Student: The target is bacterial FabZ, a 3-hydroxyacyl-[acyl-carrier-protein] dehydratase.

Target sequence: MALYNKEQIMEIIPHRDPFLLIDEVEELEVGKRVVATKFISPDSFWFQGHFPGHPVTPGVLIIEMLAQAGAVCALSMPENQGKIAFFAGIDKAKFRRQVLPGDTLRLEVEMLRVRGNFGMGKGTATVGGERAASAEITFALMK

Starting binder: GFLSLEELAELAKKAIGDFEIRNNFLRLAVVFYKAYEEDPDVDKETFKEEIEFLQRMYIKYSQ

Co-folded model of the target and the binder:
Amino acid sequence: MALYNKEQIMEIIPHRDPFLLIDEVEELEVGKRVVATKFISPDSFWFQGHFPGHPVTPGVLIIEMLAQAGAVCALSMPENQGKIAFFAGIDKAKFRRQVLPGDTLRLEVEMLRVRGNFGMGKGTATVGGERAASAEITFALMK
Amino acid sequence: GFLSLEELAELAKKAIGDFEIRNNFLRLAVVFYKAYEEDPDVDKETFKEEIEFLQRMYIKYSQ
């Protein structure tokens, strides 16, 4: 059983369907580390036009999934309660394999720094243990 | 067409705190476009395609 379902995630971050991309949180060390998951349904909105006859999950949306997981981790800290997190930057983004309909992404974010109005985390997305994407993610925390 | 980074950033500034779906794509496009211009190690062709995808989604959800 997951630690958080979608409804519980919506209590922490402001994202809503169709842009609430993560499904569940499986593990959480508040302010330190999070594991979320996403099942890539064949009906996902981004497959229309990306690409006809060759459905592939856009890499930018995988990074957004990592950012949403990181936001859950940072905003669960008591000192950040009531704030919102905005994706502010990326560094060292890498895409290593395509993510296809039927894949389940494991989205792990290790927080490198959360202080003041900033957070930074290292995100890794895997499918069946294989790396699909990774990045360092910076987000702004605002009241 | 597709907007410049400057145009996207101006729109995103006006949409601070607005979580309508189009504005989420807009903000994400700004983040990736900045990395495209500033980070010499990004795969330029891949990032360009991803930025174009984000702008198409911004347009789609603005209708």

Tutor: All structures and binding effects here are a model's predictions, presumably reasonable but unmeasured.

Student: The first step is Lys48Leu with Glu50His. Binder Lys48 has no steady contact, while Glu50 hydrogen-bonds to the backbone of target Gly59 and Val60. Would you expect a looser hold?

Tutor: Yes, looser. Leu48 makes no steady contact either. His50 touches both target residues without the hydrogen bonds, a possible cause.

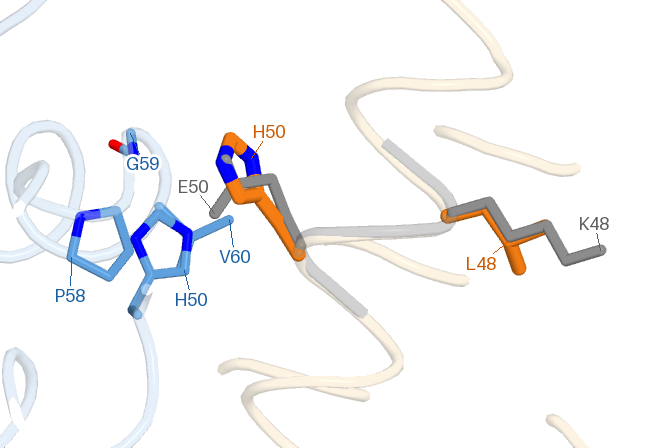
Glu50His and Lys48Leu with target Gly59 and Val60, showing old side chains gray, new ones orange and target residues blue. These views use one predicted model apiece and draw its polar contacts as dashes; the text follows the consensus of the predictions, so the two can differ.

Student: Binder Ile21 meets target Pro18 and Phe19, and Ala35 meets target Ile90. After Ile21Trp with Ala35Gly, does predicted binding go down?

Tutor: Yes, sharply. Trp21 keeps the same partners, but Gly35 hardly reaches Ile90. Glycine may also destabilize the helix, though either replacement could be responsible.

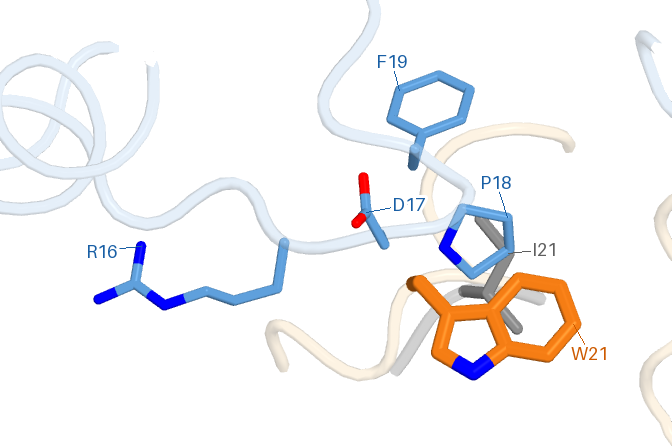
Ile21Trp near target Pro18 and Phe19.

Student: Binder Val31 lies along the target strand from Phe87 to Ile90. Does Val31Ile enhance predicted affinity?

Tutor: Yes, and it becomes the baseline. Ile31 keeps those partners, and binder Leu28 gains target Phe19. The extra carbon probably fills the space better.

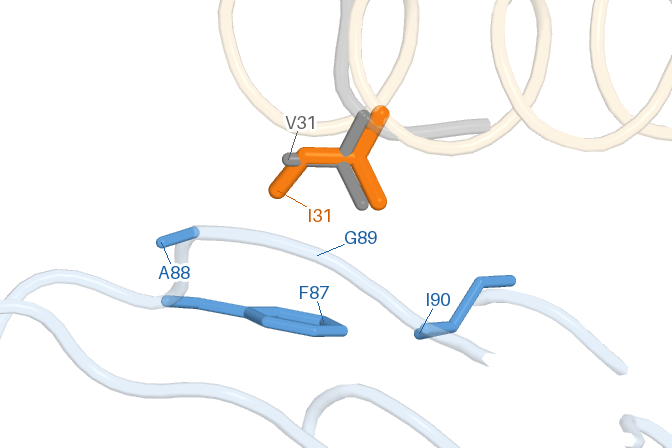
Val31Ile against target Phe87 through Ile90.

Student: How does Phe19Val with Ile31Thr stack up? The binder's Phe19, in a loop, touches target Pro14, Ile84 and Phe86, and Ile31 covers the strand.

Tutor: Far behind, with no reliable docking predicted. Losing a ring and adding a hydroxyl could each weaken the nonpolar packing.

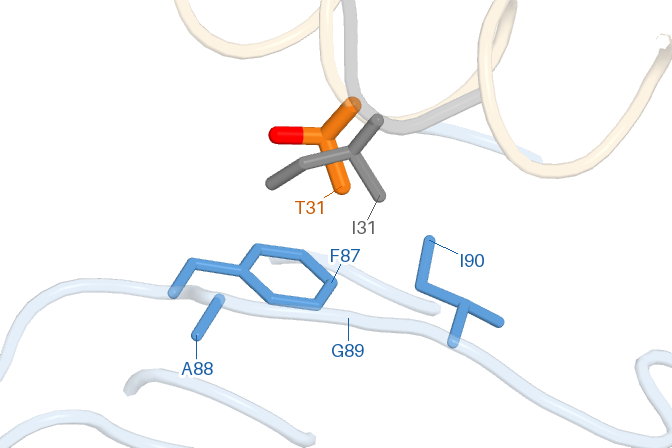
Ile31Thr beside target Phe87 through Ile90.

Student: Binder Leu28, on the second helix, contacts target Phe19, Glu64 and Phe87. Should Leu28Gln loosen the hold?

Tutor: Yes, greatly: the model cannot place the binder confidently. A polar amide probably suits those aromatic neighbours poorly.

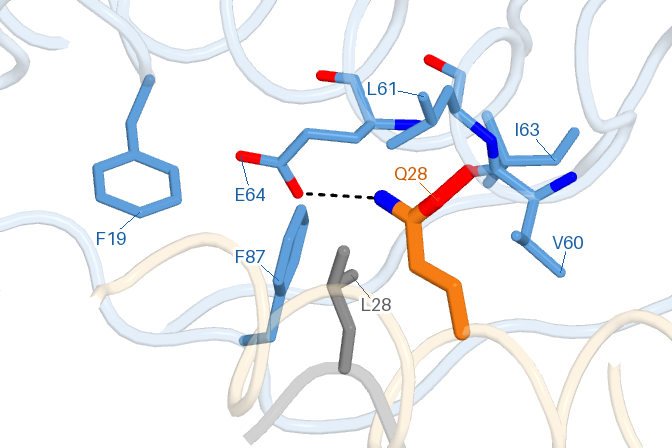
Leu28Gln among target Phe19, Glu64 and Phe87.

Student: Binder Phe53, on the third helix, nestles among target Trp46, His50, Pro58, Val60 and Leu61. Does predicted binding fall with Phe53Glu?

Tutor: Yes, steeply, and the pose is uncertain. Burying a charge in this largely hydrophobic pocket is likely costly.

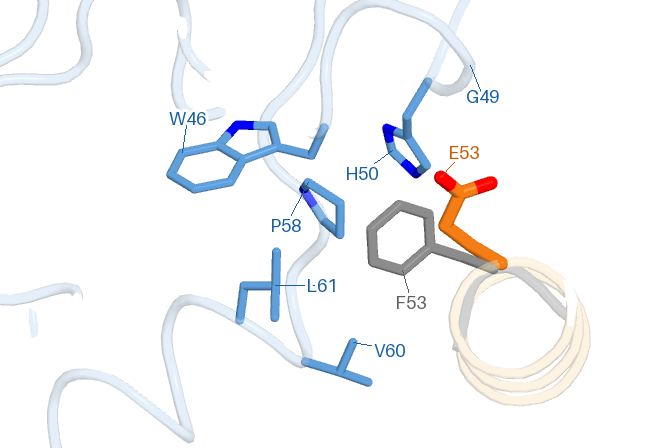
Phe53Glu near target Trp46, His50 and Pro58.

Student: Does Asn24Leu with Phe53Tyr improve computed affinity? Binder Asn24 touches target Phe19, and Phe53 fills that pocket.

Tutor: No, it diminishes. Leu24 adds target Glu64, but Tyr53 retains only target His50 and Pro58, perhaps because its hydroxyl fits poorly. Target Phe19 also trades binder Phe25 and Leu28 for binder Phe19, so the cause is unclear.

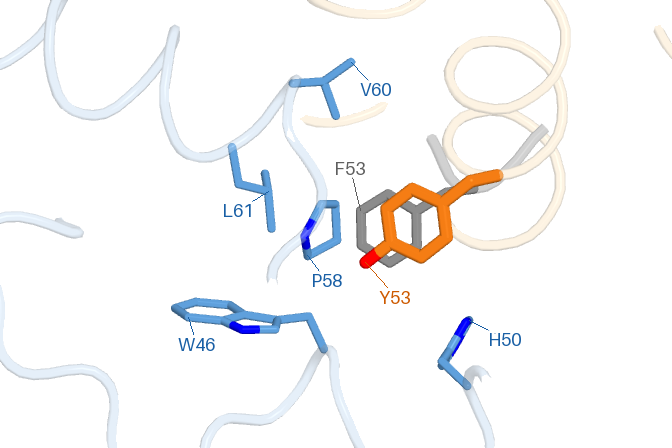
Phe53Tyr with target Trp46, His50 and Pro58.

Student: Binder Phe25 rests on target Phe19 and Phe45. Where does Phe25Ala rank, paired with Phe53Tyr in the pocket?

Tutor: Far behind the baseline, without a dependable predicted pose. Alanine removes a ring's worth of packing, though tyrosine may contribute too.

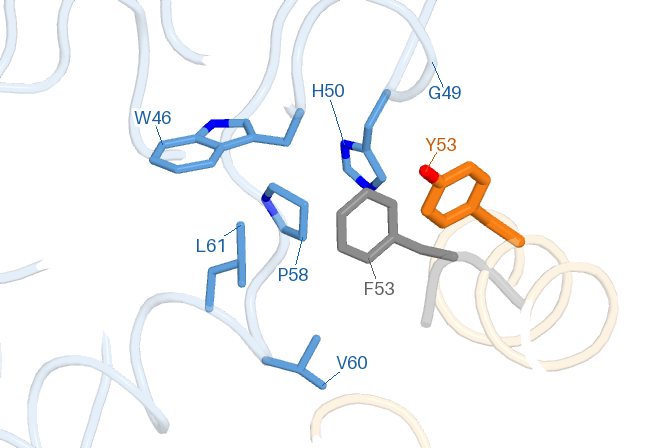
Phe53Tyr near target Trp46, Val60 and Leu61.

Student: Would you expect Asn24Gln with Phe53Trp, again at target Phe19 and the pocket, to loosen the hold?

Tutor: No, the predicted hold tightens, and both join the baseline. Each keeps its partners. Tryptophan may fill the pocket more fully, but glutamine could share the credit.

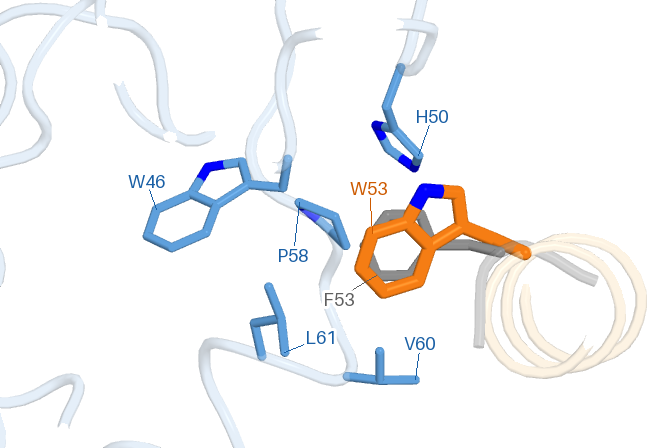
Phe53Trp among target Trp46, His50, Pro58, Val60 and Leu61.

Student: Binder Phe25 touches target Phe19 and Phe45, and Leu28 now touches target Glu64 and Phe87. Does modelled binding drop after Phe25Leu with Leu28Asn?

Tutor: Yes, drastically, leaving no trustworthy placement. Asparagine at 28 may fail as glutamine did, with the lost ring another suspect.

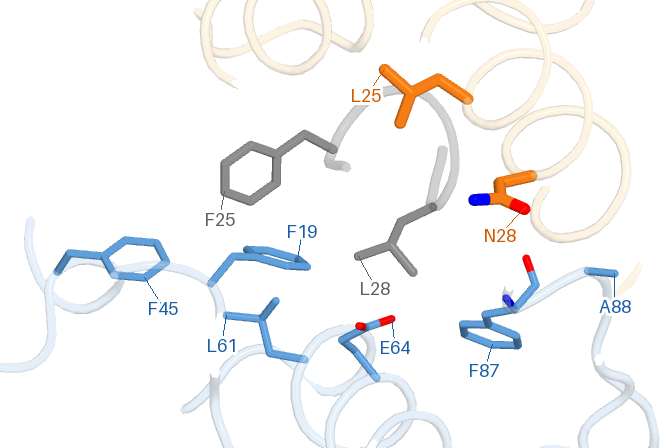
Leu28Asn and Phe25Leu, overlaid on the earlier pose, near target Phe19, Phe45 and Phe87.

Student: Binder Leu54 touches only target Val60. Does Leu54Ala raise predicted affinity?

Tutor: No, it falls greatly, and the docking is doubtful. Alanine is probably too short to cover Val60 or support the neighbouring binder side chains.

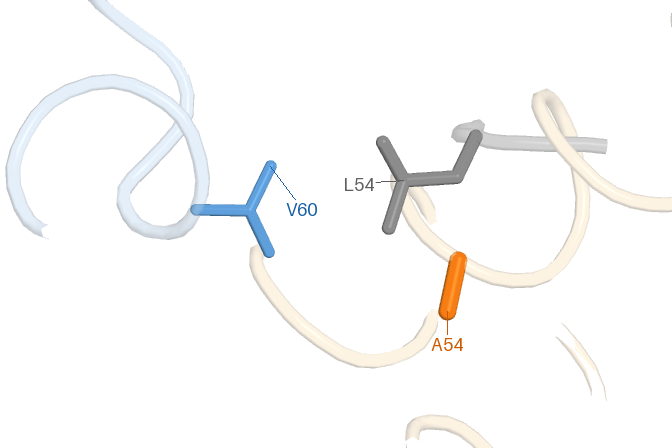
Leu54Ala, overlaid on the earlier pose, beside target Val60.

Student: How does Leu28Val with Glu50Asp compare? Binder Leu28 meets target Glu64 and Phe87, while Glu50 touches target Pro58 and bonds to the Gly59 and Val60 backbone.

Tutor: It is predicted far behind, with no convincing pose. Both side chains shorten, so either may fall short of its partners.

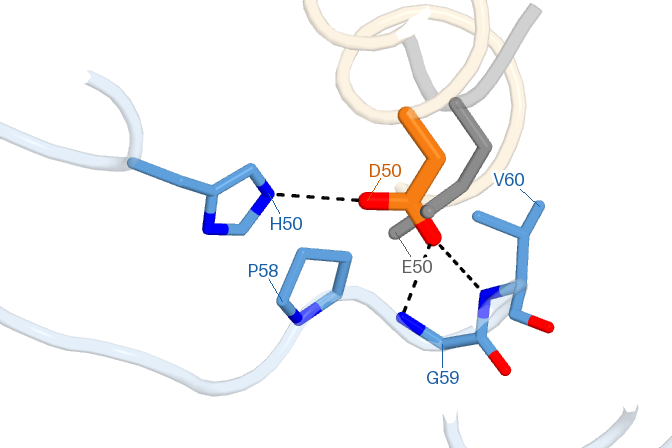
Glu50Asp near target Pro58, Gly59 and Val60.

Student: Should Glu50His alone, at those backbone bonds, loosen the hold?

Tutor: Yes, the modelled hold loosens. Binder His50 touches target Gly59 and Val60 without hydrogen bonding, and binder Met57 loses target Phe45. This isolated replacement suggests the bonds matter.

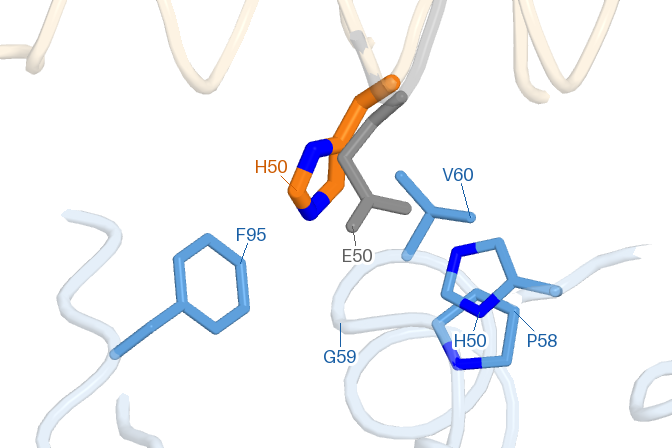
Glu50His beside target Gly59 and Val60.

Student: Binder Leu8 and Ala9, in the first helix, have no steady target contact. Does predicted binding decline with Leu8Ala and Ala9Lys?

Tutor: Yes. Neither new residue engages the target, though binder Met57 loses target Phe45. Direct contacts don't explain this; the binder's own packing may shift.

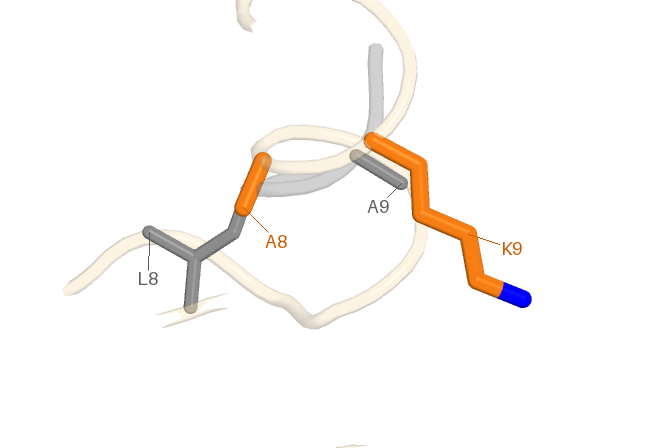
Leu8Ala and Ala9Lys, with no target residue close enough to draw.

Student: Binder Ile21 touches target Pro18 and Phe19, and Leu54 touches target Val60. Is computed affinity enhanced by Ile21Met with Leu54Ile?

Tutor: Yes, and both enter the baseline. Met21 adds target Phe45, perhaps through its flexible reach, while Ile54 keeps Val60. Binder Ile16 gains target Met142, and binder Leu28 gains Val60 as Glu50 shifts its packing to Gly59. The credit cannot be divided.

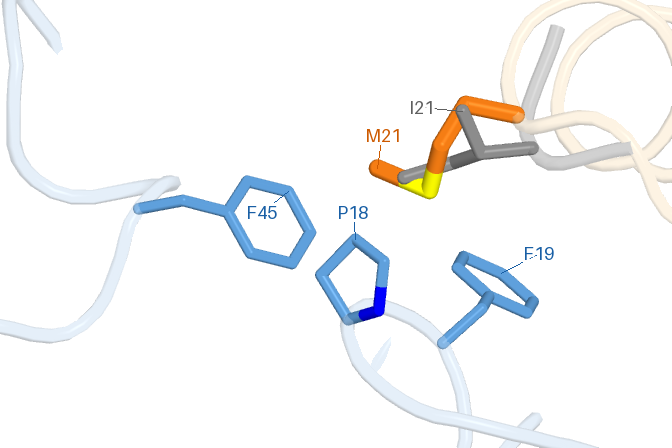
Ile21Met with target Pro18, Phe19 and Phe45.

Student: Binder Ala12 lacks a steady contact. How does Ala12Tyr stack up?

Tutor: Behind, in the prediction. Tyr12 only grazes target Phe86, which doesn't explain the decline.

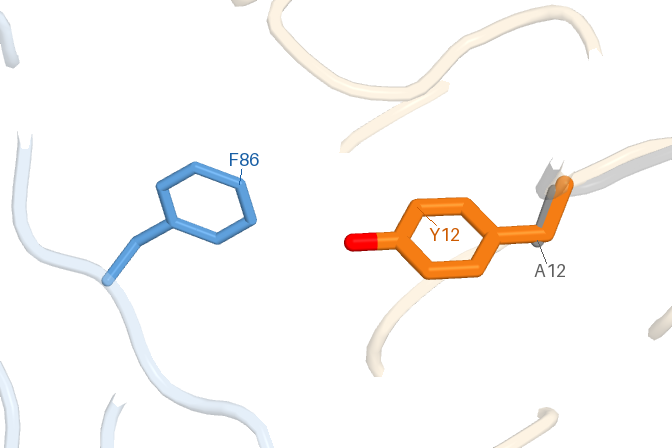
Ala12Tyr near target Phe86.

Student: Binder Arg27 forms a salt bridge with target Glu64 and leans on target Phe86, while Glu49 has no steady contact. Would you expect Arg27Lys with Glu49Ser to loosen the hold?

Tutor: Yes, greatly. Lys27 loses the bridge and just brushes Phe86, and Ser49 has no steady partner. Packing on target Met142, Ile84 and Gly59 also goes, although binder Leu28 regains target Phe19. These losses may add up, but neither replacement is isolated.

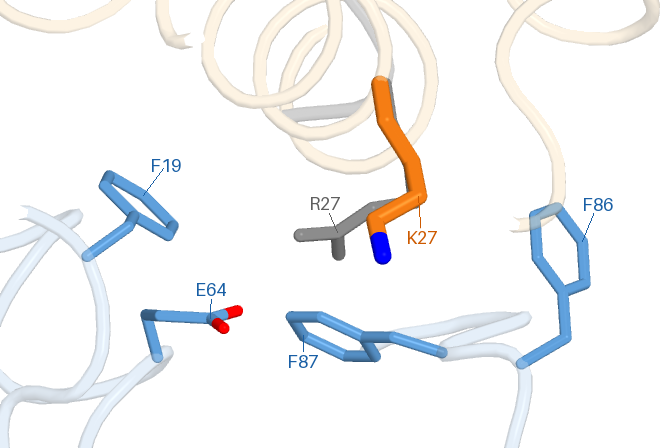
Arg27Lys near target Glu64 and Phe86.

Student: Does predicted binding go down when Arg27Lys, at that bridge, accompanies Glu50Gln, at the backbone bonds?

Tutor: No, it stays about level, so the baseline stands. Here Lys27 keeps the bridge and touches target Phe86 and Phe87, so lysine can apparently serve. Gln50 preserves both hydrogen bonds, suggesting that reach and an accepting oxygen matter more than charge.

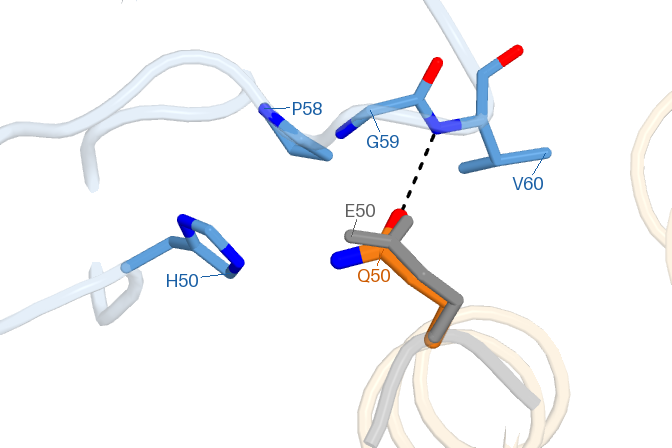
Glu50Gln beside target Gly59 and Val60.

Student: Binder Phe25 spans target Phe19 and Phe45. Does Phe25Met enhance predicted affinity?

Tutor: No, it diminishes. Met25 keeps Phe19 but loses Phe45, although binder Phe47 gains target Phe95. A broad ring probably spans the pair better.

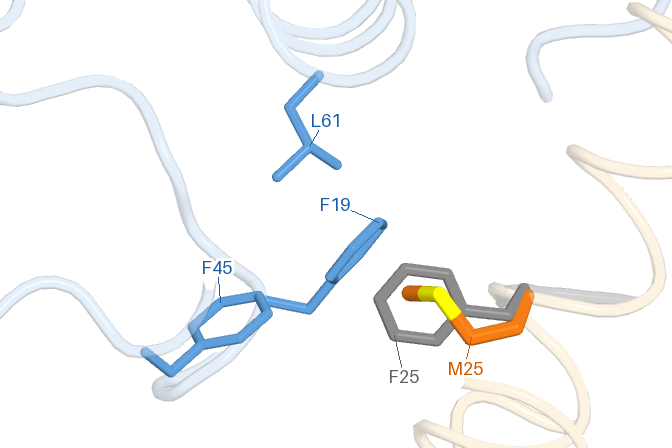
Phe25Met near target Phe19 and Phe45.

Student: Which design is best overall?

Tutor: The one carrying Ile21Met, Asn24Gln, Val31Ile, Phe53Trp and Leu54Ile. It is predicted to bind far better than the start, with a confidently modelled interface.

Final binder: GFLSLEELAELAKKAIGDFEMRNQFLRLAVIFYKAYEEDPDVDKETFKEEIEWIQRMYIKYSQ

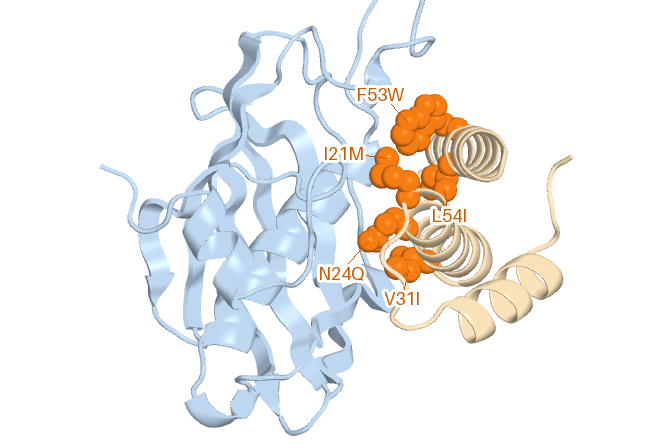
The final complex, with the target pale blue, the binder pale orange and the changed side chains as orange spheres.

Student: What does this target want from a binder?

Tutor: The predictions favor broad hydrophobic packing from the second and third helices. That means binder Phe25 across target Phe19 and Phe45, Leu28 against target Val60 and Phe87, and Ile31 along the target strand ending at Ile90. Position 53 suits tryptophan or phenylalanine in the pocket by target Trp46, and 54 suits leucine or isoleucine over target Val60. Met21 and Gln24 fit beside target Phe19, though each arrived in a pair.

They also favor two polar anchors: glutamate or glutamine at binder 50 for the target's Gly59 and Val60 backbone, and a positive side chain at binder 27 that reaches target Glu64.

They disfavor polar residues at binder 28, a negative charge at 53, histidine at 50, and smaller side chains at 25 or 54. Tyrosine at 53, glycine at 35, valine at 19 and threonine at 31 are suspect, but appeared only in pairs. Even first-helix positions without steady target contact call for care.